# Designing a minibinder against a Kribbella DUF5335 family protein

An arginine stood out at this site, a positive charge on a strand made mostly of hydrophobic residues. The strand belonged to the target, a DUF5335 family protein from Kribbella sp., and the sequence used may represent just one domain of it.

Target sequence: MITTTTITEIEPDDWQAELDRLTWQHEGDYVTIEVVGASLGDQVEVDRLPFAYVTYDHKADTALIVVGGTTARLPVALRHLITRPVKVVIDQEADSLLITDSDDTTTVVRFYRGE

Starting binder, 76 residues: RRRVTRTEHALYAPDGRVLLRAYVDVYAEPGGLRAETEIVHSSTGERFVDSRPVRDFRTVANPRRREAVMRAILAQ

Structure prediction before any mutation:
């Protein structure tokens, strides 16, 4: 598939490496997480909370998005698990990550520069 | 019924130790969403379980709301 320079579908073999790169690229950022599905509509899960990391565990076939964590100001970490992802898209212009699972549910992560 | 999301929440002490962990599954059902939550006390293993209809993900997955619930459990 030929994509523009701003929107890239990541090949499955590259998911772990590319999500690790995205984590370093957005160190210190905040995120909004939305979950979109046919019976759900658009559901906001996280509204501008501190980004921790995103990764893919190939042994578990699970993508993981982590928000918050070990600071006194936000001592609760949220780990959002996406089992059996089938499509991972990075939109550089929108600073967003889209992960679609085998049930056609899409999780949208938008990155915002930290203060 | 169909599980839509799975989230895990960990409440940390200042020294980094996990005090409580919550496991939340949200299901799509006719008429709406249902959240099934298990909260585990890390030091005792005691479990608190709940299943209820929910309107949206914010009331279930929001870390700040989860923190308030978890701290109320610790205070008991």
């Amino acid at each position: 598939m030929i994509t523009t320079t701003t929107i890239t579908e990541i090949e499955p073999d590259d998911w772990q490496a590319e999500l690790d790169r995205l984590t370093w690229q957005h160190e210190g950022d905040y995120v909004t997480i939305e979950v979109v599905g046919a019976s759900l509509g658009d559901q906001v899960e996280v509204d501008r909370l501190p980004f921790a990391y995103v990764t893919y565990d190939h042994k578990a076939d699970t993508a993981l998005i982590v928000v918050g964590g070990t600071t006194a100001r936000l001592p609760v970490a949220l780990r959002h698990l996406i089992t059996r992802p089938v499509k991972v898209v990075i939109d550089q212009e929108a600073d967003s990550l889209l992960i679609t699972d085998s049930d056609d549910t899409t999780t949208v992560v938008r990155f915002y520069r930290g203060e | 019924r169909r599980r839509v999301t799975r989230t895990e929440h960990a409440l940390y002490a200042p020294d980094g130790r996990v005090l409580l962990r919550a496991y939340v599954d949200v299901y799509a059902e006719p008429g709406g969403l249902r959240a099934e939550t298990e909260i585990v006390h890390s030091s005792t293993g005691e479990r608190f379980v709940d299943s209820r209809p929910v309107r949206d993900f914010r009331t279930v997955a929001n870390p700040r709301r989860r923190e308030a619930v978890m701290r109320a459990i610790l205070a008991q």

All structures and outcomes here came from computation, with no affinity measured.

In the starting model, the binder's first strand paired with the target's backbone from Pro75 to Leu81, a stretch that included that arginine, Arg79. The binder's first helix lay against the target around Gln43 to Glu45, and its second helix met Leu49 and Leu74 to Val76. Each mutant carried one substitution in the binder and was compared with the running best, initially the starting design.

## 1. Glu8 to Met

Glu8, on the binder's first strand, formed a salt bridge and a backbone hydrogen bond with the target's Arg79, and packed against both Arg79 and Leu81. Replacing it with methionine was predicted to weaken binding, and the mutant was dropped.

Met8 kept the backbone bond and the packing on Arg79, but lost the salt bridge and the contact with Leu81. A neutral side chain cannot balance arginine's charge, which probably explained the loss.

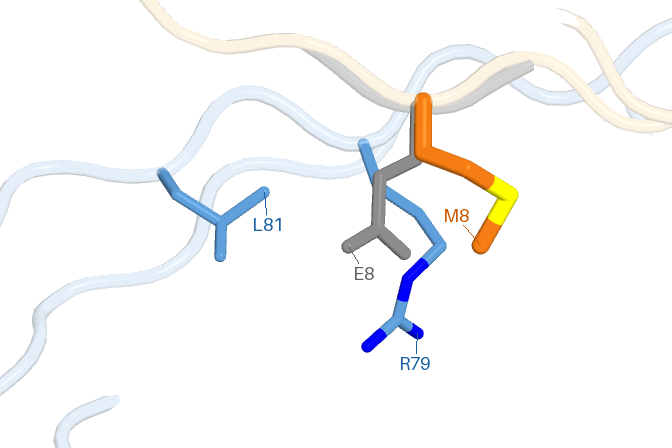
Glu8 to Met beside the target's Arg79 and Leu81, with the old side chain gray, the new one orange and target residues blue, as in all the close-ups. Throughout, dashed lines are the polar contacts of just the one model drawn; the text goes by what most predictions agree on, which may be fewer bonds.

## 2. Pro63 to Val

Pro63, in the binder's second helix, rested on the target's Leu49 and Leu74. With valine in its place, predicted binding weakened, so proline stayed.

Val63 still touched Leu49 but exchanged Leu74 for Val76 and Leu78. Both side chains are small and nonpolar, so the cost may have come from leaving Leu74 uncovered or from giving up proline's constraint on the backbone.

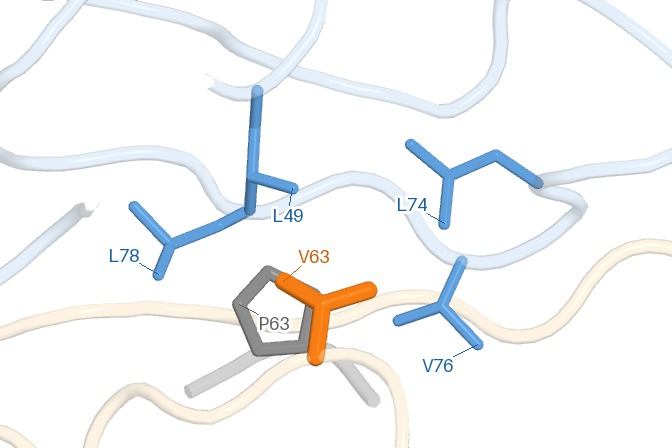
Pro63 to Val among the target's Leu49, Leu74, Val76 and Leu78.

## 3. Phe57 to Thr

Phe57 extended from the binder's first helix across the target's Val35, Leu40, Gln43 and Glu45. The threonine mutant was predicted to bind more weakly and was set aside.

Thr57 made a hydrogen bond to the backbone of the target's Val44, but all of the ring's packing was gone. A small polar side chain apparently could not replace a broad face covering aliphatic residues and the carbon stems of polar ones.

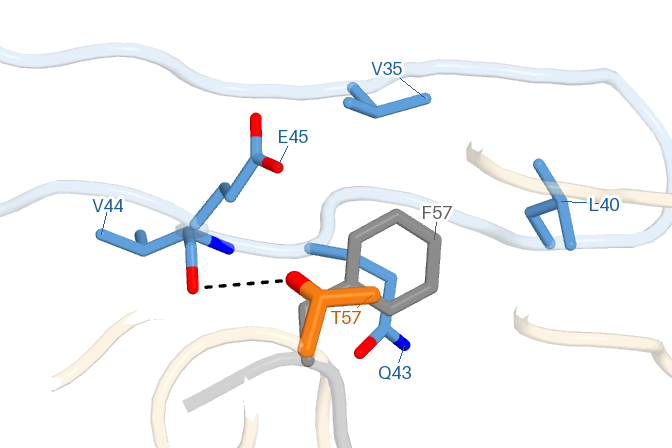
Phe57 to Thr with the target's Val35, Leu40, Gln43, Val44 and Glu45.

## 4. Glu67 to Met

Glu67, in the binder's second helix, lay against the target's Pro75 and Val76. Methionine here was predicted to weaken binding, leaving the running best unchanged.

Met67 packed against the same residues, so the contacts did not explain the result. Nonpolar neighbours alone were evidently not enough to make a nonpolar substitution pay.

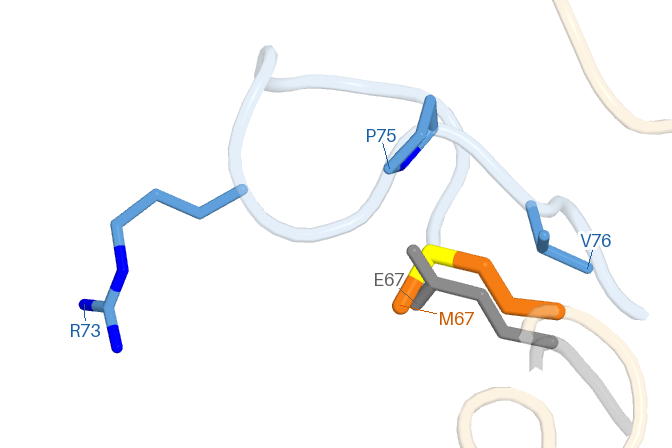
Glu67 to Met near the target's Arg73, Pro75 and Val76.

## 5. Thr5 to Ser

Thr5, on the binder's first strand, packed against the target's Val35 and His80. The change to serine was predicted to strengthen binding, and this mutant became the running best.

Ser5 gave up that packing and formed a hydrogen bond to the target's Glu45, while the binder's Arg2 gained one to the target's Ser39. Removing threonine's methyl group may have freed the hydroxyl to turn and let this end of the strand settle differently.

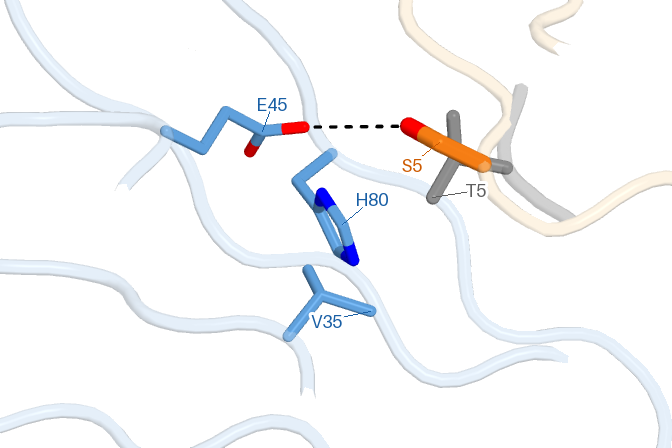
Thr5 to Ser beside the target's Val35, Glu45 and His80.

## 6. Phe57 to Ile

The binder's Phe57, still covering the target's Val35, Leu40, Gln43 and Glu45, was next replaced by isoleucine. The prediction was for weaker binding, and phenylalanine was retained.

Ile57 kept much of the packing but missed Leu40. Elsewhere, the binder's Arg58 lost a salt bridge to the target's Asp47 that was present in the running best, and its Pro63 came away from Leu74. Together with threonine, this suggested that the position needed the ring's reach as well as its hydrophobicity.

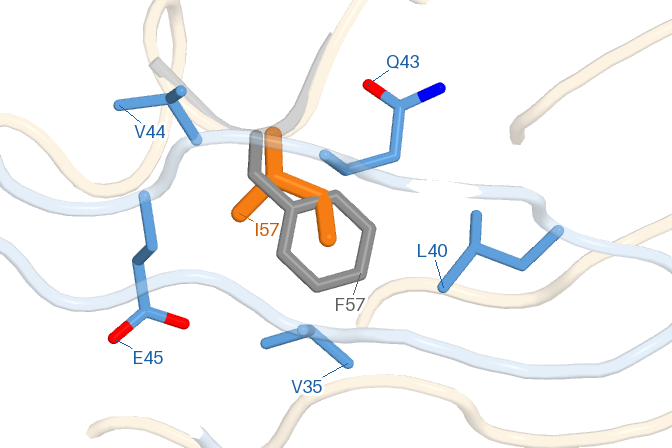
Phe57 to Ile with the target's Val35, Leu40, Gln43, Val44 and Glu45.

## 7. Arg58 to Asp

Arg58, in the binder's first helix, made a backbone hydrogen bond with the target's Val44 and a salt bridge with Asp47, and packed against both. Reversing its charge with aspartate weakened predicted binding, and the substitution was not kept.

Asp58 only grazed Val44. The likely trouble was that a short, negative side chain could neither bridge to Asp47 nor sit comfortably near an acidic stretch that also included the target's Glu45.

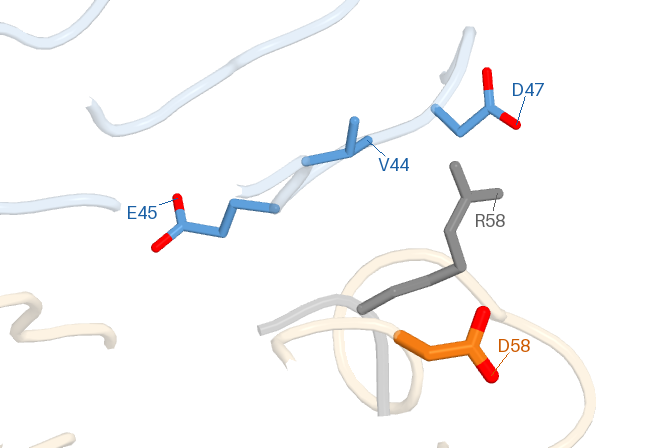
Arg58 to Asp near the target's Val44, Glu45 and Asp47.

## 8. Pro63 to Phe

The binder's Pro63, seated on the target's Leu49 and Leu74, was changed to phenylalanine. Predicted binding remained about the same, and the running best kept its proline.

Phe63 held on to both leucines and also reached the target's Val67, Val76 and Leu78. The extra burial may have been offset by the loss of proline's rigidity. Unlike valine, phenylalanine preserved the Leu74 contact, consistent with that contact mattering.

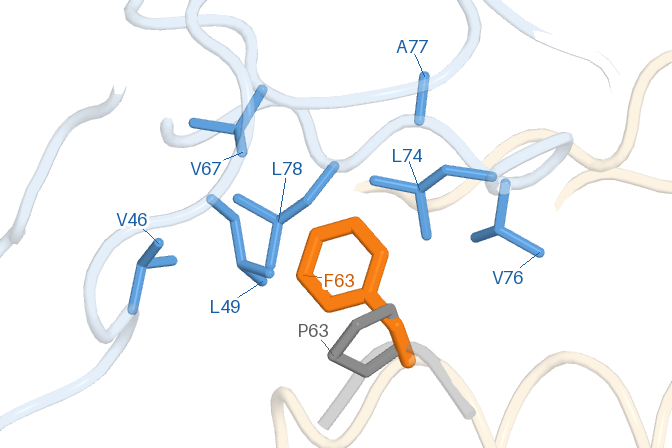
Pro63 to Phe among the target's Val46, Leu49, Val67, Leu74, Val76, Ala77 and Leu78.

## 9. Leu33 to Met

Leu33, on the binder's third strand, made only glancing contact with the target's Leu40 and Gln43. The methionine mutant was expected to bind more weakly and went no further.

Met33 was just as marginal at the interface, so the contacts offered no explanation. An effect on the binder's own packing was one possibility.

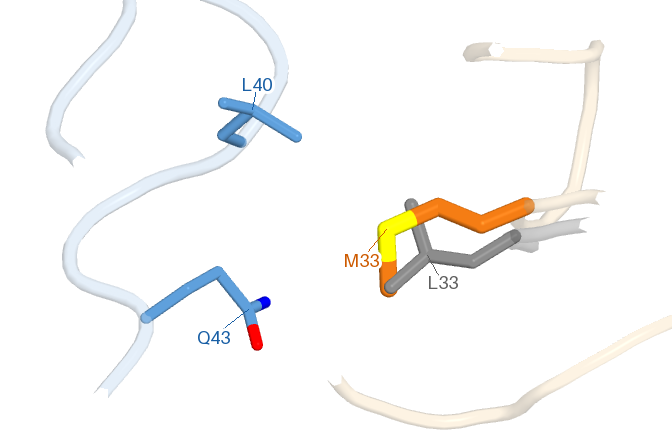
Leu33 to Met near the target's Leu40 and Gln43.

## 10. Arg6 to Tyr

Arg6, on the binder's first strand, paired with the backbone of the target's Leu81 and packed against that residue. Tyrosine was predicted to strengthen binding and joined Ser5 in the running best.

Tyr6 made the same kinds of contact, so no new partner accounted for the gain. Tyrosine favors strand conformations, and its ring may have covered a leucine better than a flexible, charged chain did.

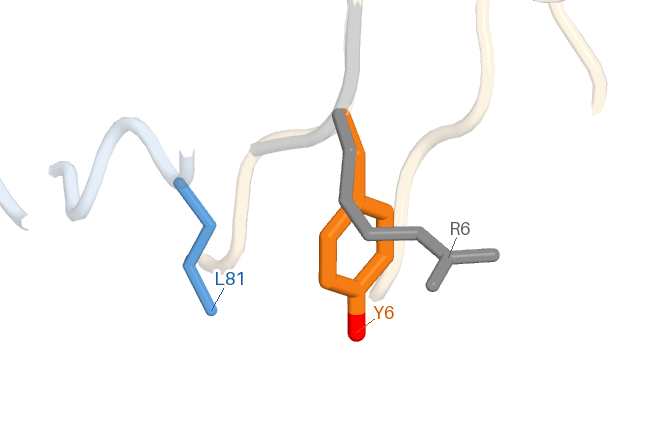
Arg6 to Tyr beside the target's Leu81.

## 11. Glu8 to Arg

This substitution reversed the charge of the binder's Glu8, which formed the salt bridge and backbone bond with the target's Arg79 and also touched Leu81. It was predicted to weaken binding sharply and was rejected.

The mutant could not be placed reliably on the target, so its contacts were unknown. In the earlier arrangement, it would have put one arginine against another, probably turning attraction into repulsion in the middle of the paired strand.

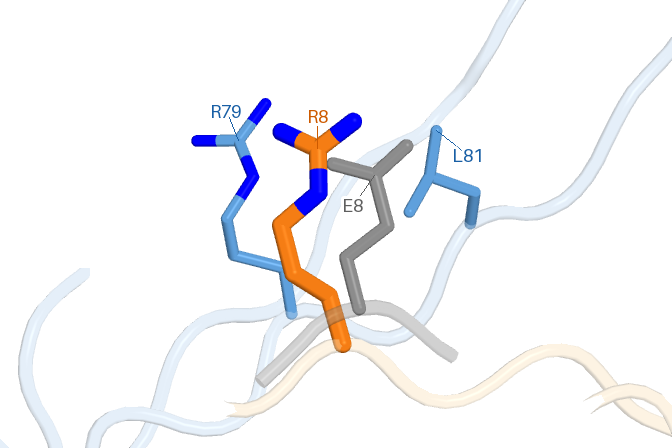
Glu8 to Arg, with the mutant superimposed on the earlier design's pose, beside the target's Arg79 and Leu81.

## 12. His9 to Phe

His9, on the binder's first strand, packed against the target's Leu78. Predicted binding was far weaker with phenylalanine, so histidine remained.

Phe9 touched the target's Val76 as well as Leu78, an apparent gain that did not explain the outcome. The larger ring may have fitted poorly between the two proteins, or histidine's polar nitrogens may have served a role within the binder.

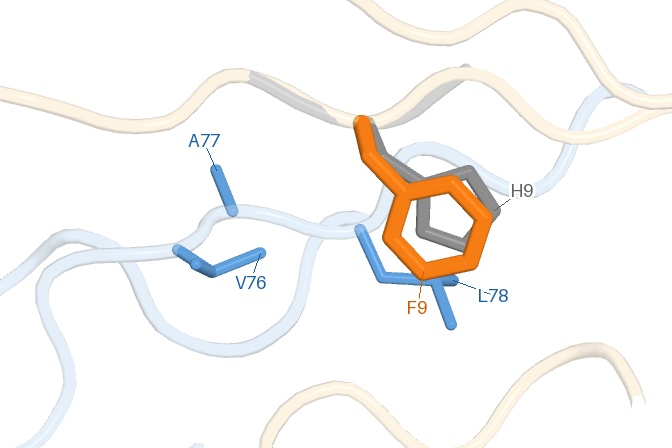
His9 to Phe with the target's Val76, Ala77 and Leu78.

## 13. Phe57 to Asn

In the running best, the binder's Phe57 packed on the target's Val35, Leu40, Gln43 and Glu45, and its backbone formed a hydrogen bond to Gln43. Asparagine brought a large predicted weakening of binding and was discarded.

Asn57 lost those contacts and made a backbone bond with the target's Val44 instead. The binder's Arg58 lost its own bond to Val44 and its packing on Asp47, suggesting that the helix had shifted. As with threonine, a hydrogen bond seemed poor compensation for the ring.

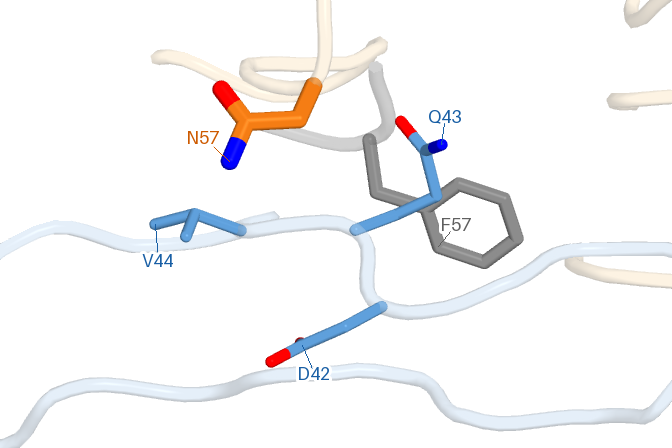
Phe57 to Asn, with the old binder superimposed on the new pose, near the target's Asp42, Gln43 and Val44.

## 14. Ala10 to Leu

Ala10, on the binder's first strand, contributed only a backbone hydrogen bond with the target's Ala77. Leucine strengthened predicted binding and was carried forward with Ser5 and Tyr6.

Leu10 kept the backbone bond and added packing against the target's Arg79. Arginine has a nonpolar stem beneath its charged tip, and leucine probably covered that stem while the binder's Glu8, its neighbour on the same face of the strand, paired with the charge.

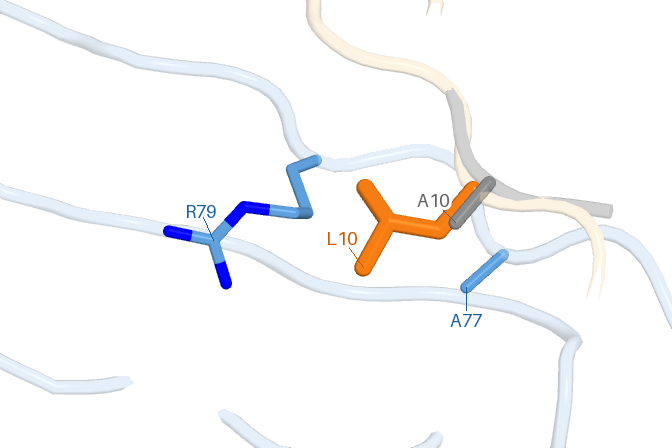
Ala10 to Leu beside the target's Ala77 and Arg79.

## 15. Leu10 to Phe

The binder's new Leu10, bonded to the backbone of the target's Ala77 and packed on Arg79, was enlarged to phenylalanine. This was predicted to weaken binding greatly, and leucine stayed.

Phe10 retained both contacts, although the binder's Arg66 lost its packing on the target's Val76. Those changes hardly accounted for so large a drop. Alanine may have underfilled a space that suited leucine but was awkward for a rigid ring.

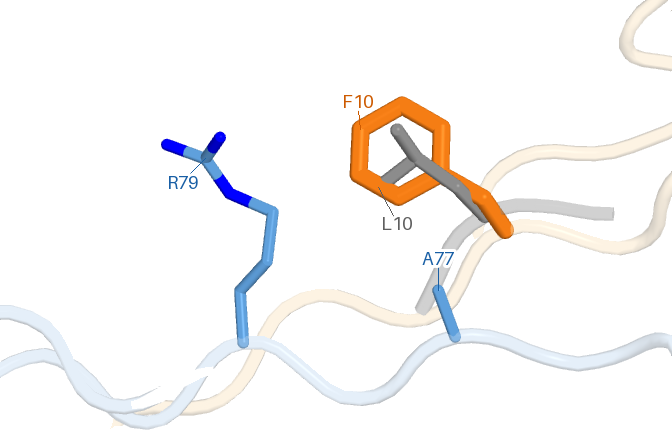
Leu10 to Phe beside the target's Ala77 and Arg79.

## 16. Arg64 to Ile

Arg64, in the binder's second helix, donated a hydrogen bond to the backbone of the target's Arg73. The isoleucine mutant was predicted to bind much more weakly and was not adopted.

Ile64 had no lasting contact with the target. The binder's Arg58, Ala61 and Pro63 also lost contacts with the target's Val44, Glu45 and Leu49, respectively. Arginine's long reach to the loop may have helped seat both helices, a job that a short side chain with no hydrogen bond donor could not do.

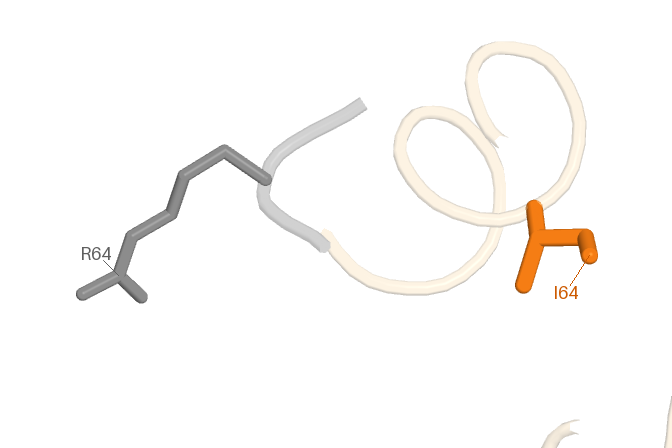
Arg64 to Ile, with the old binder superimposed on the new pose and no target residue close enough to be drawn.

## 17. Ser5 to Gly

By this stage, the binder's Ser5 only brushed the target's Glu45 and His80. Substituting glycine was predicted to weaken binding substantially, so serine was kept.

Gly5 made no consistent contact. Next to it, the binder's Tyr6 lost its backbone bond with the target's Leu81, and Thr7 lost its packing on His80. Glycine's flexibility probably frayed the strand. Serine's value may therefore have lain more in being small while still supporting the strand than in its intermittent bond to Glu45.

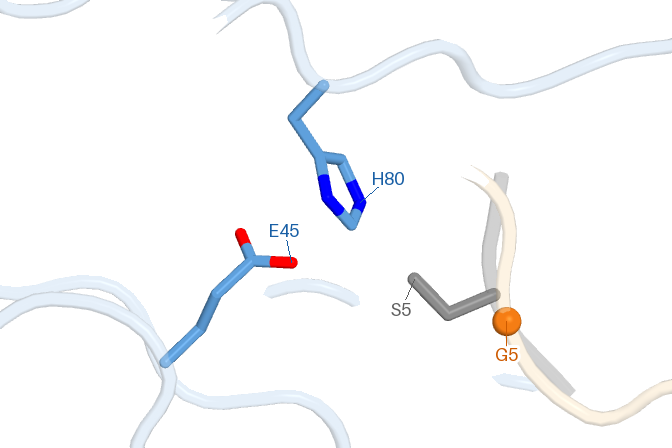
Ser5 to Gly near the target's Glu45 and His80.

## 18. Glu8 to Leu

Leucine replaced the binder's Glu8, which still held its salt bridge and backbone bond with the target's Arg79 and packed on Arg79 and Leu81. Predicted binding became far weaker, and glutamate stayed.

The modelling gave no dependable placement for this mutant, leaving no new contacts to interpret. Methionine, arginine and leucine all lacked the negative charge and all did worse, which pointed to the salt bridge as the likely common factor.

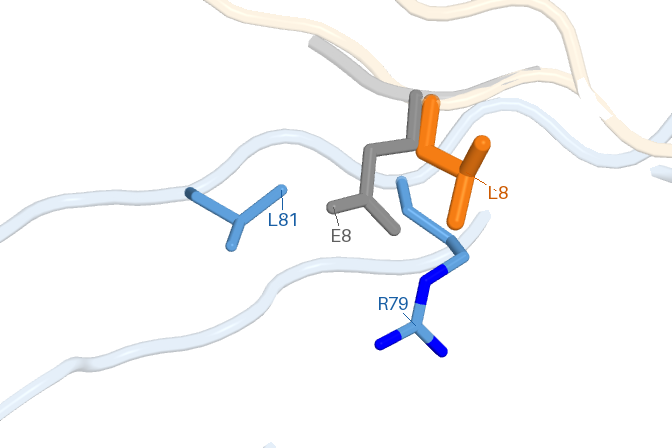
Glu8 to Leu, with the mutant superimposed on the earlier design's pose, beside the target's Arg79 and Leu81.

## The final design and what the target favored

The best design overall was mutant 14, which combined Thr5 to Ser, Arg6 to Tyr and Ala10 to Leu. It was predicted to bind far more strongly than the starting design, and its interface was modelled with confidence.

Final binder: RRRVSYTEHLLYAPDGRVLLRAYVDVYAEPGGLRAETEIVHSSTGERFVDSRPVRDFRTVANPRRREAVMRAILAQ

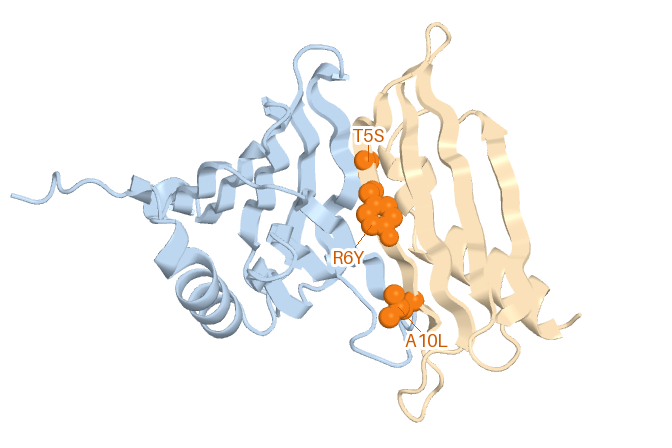
The whole final complex, with the target pale blue, the binder pale orange and the side chains that differ from the start shown as orange spheres.

The predictions favored a binder strand paired with the target's backbone at Pro75, Ala77, Arg79 and Leu81, and all the retained substitutions lay on that strand. The target's Arg79 was best served by a negative charge at binder position 8 and a medium-sized aliphatic side chain, leucine, at position 10. Tyrosine was preferred at position 6 beside the target's Leu81, histidine at position 9 against Leu78, and a small residue other than glycine, namely serine, at position 5.

On the binder's helices, the predictions favored an aromatic ring at position 57 over the target's Val35, Leu40, Gln43 and Glu45. They also favored arginine at position 58 for the target's Asp47 and at position 64 for the backbone of Arg73. Position 63 accepted proline or phenylalanine, both of which covered the target's Leu49 and Leu74.

The computed outcomes argued against removing the charge at binder position 8, shrinking Phe57, making position 58 acidic, or replacing Arg64 with a short hydrophobe. They also discouraged phenylalanine at positions 9 and 10 and methionine at positions 33 and 67. Added hydrophobic contact was no guarantee of stronger predicted binding, which seemed to depend on side chains that fitted their space while preserving the strand pairing and salt bridges.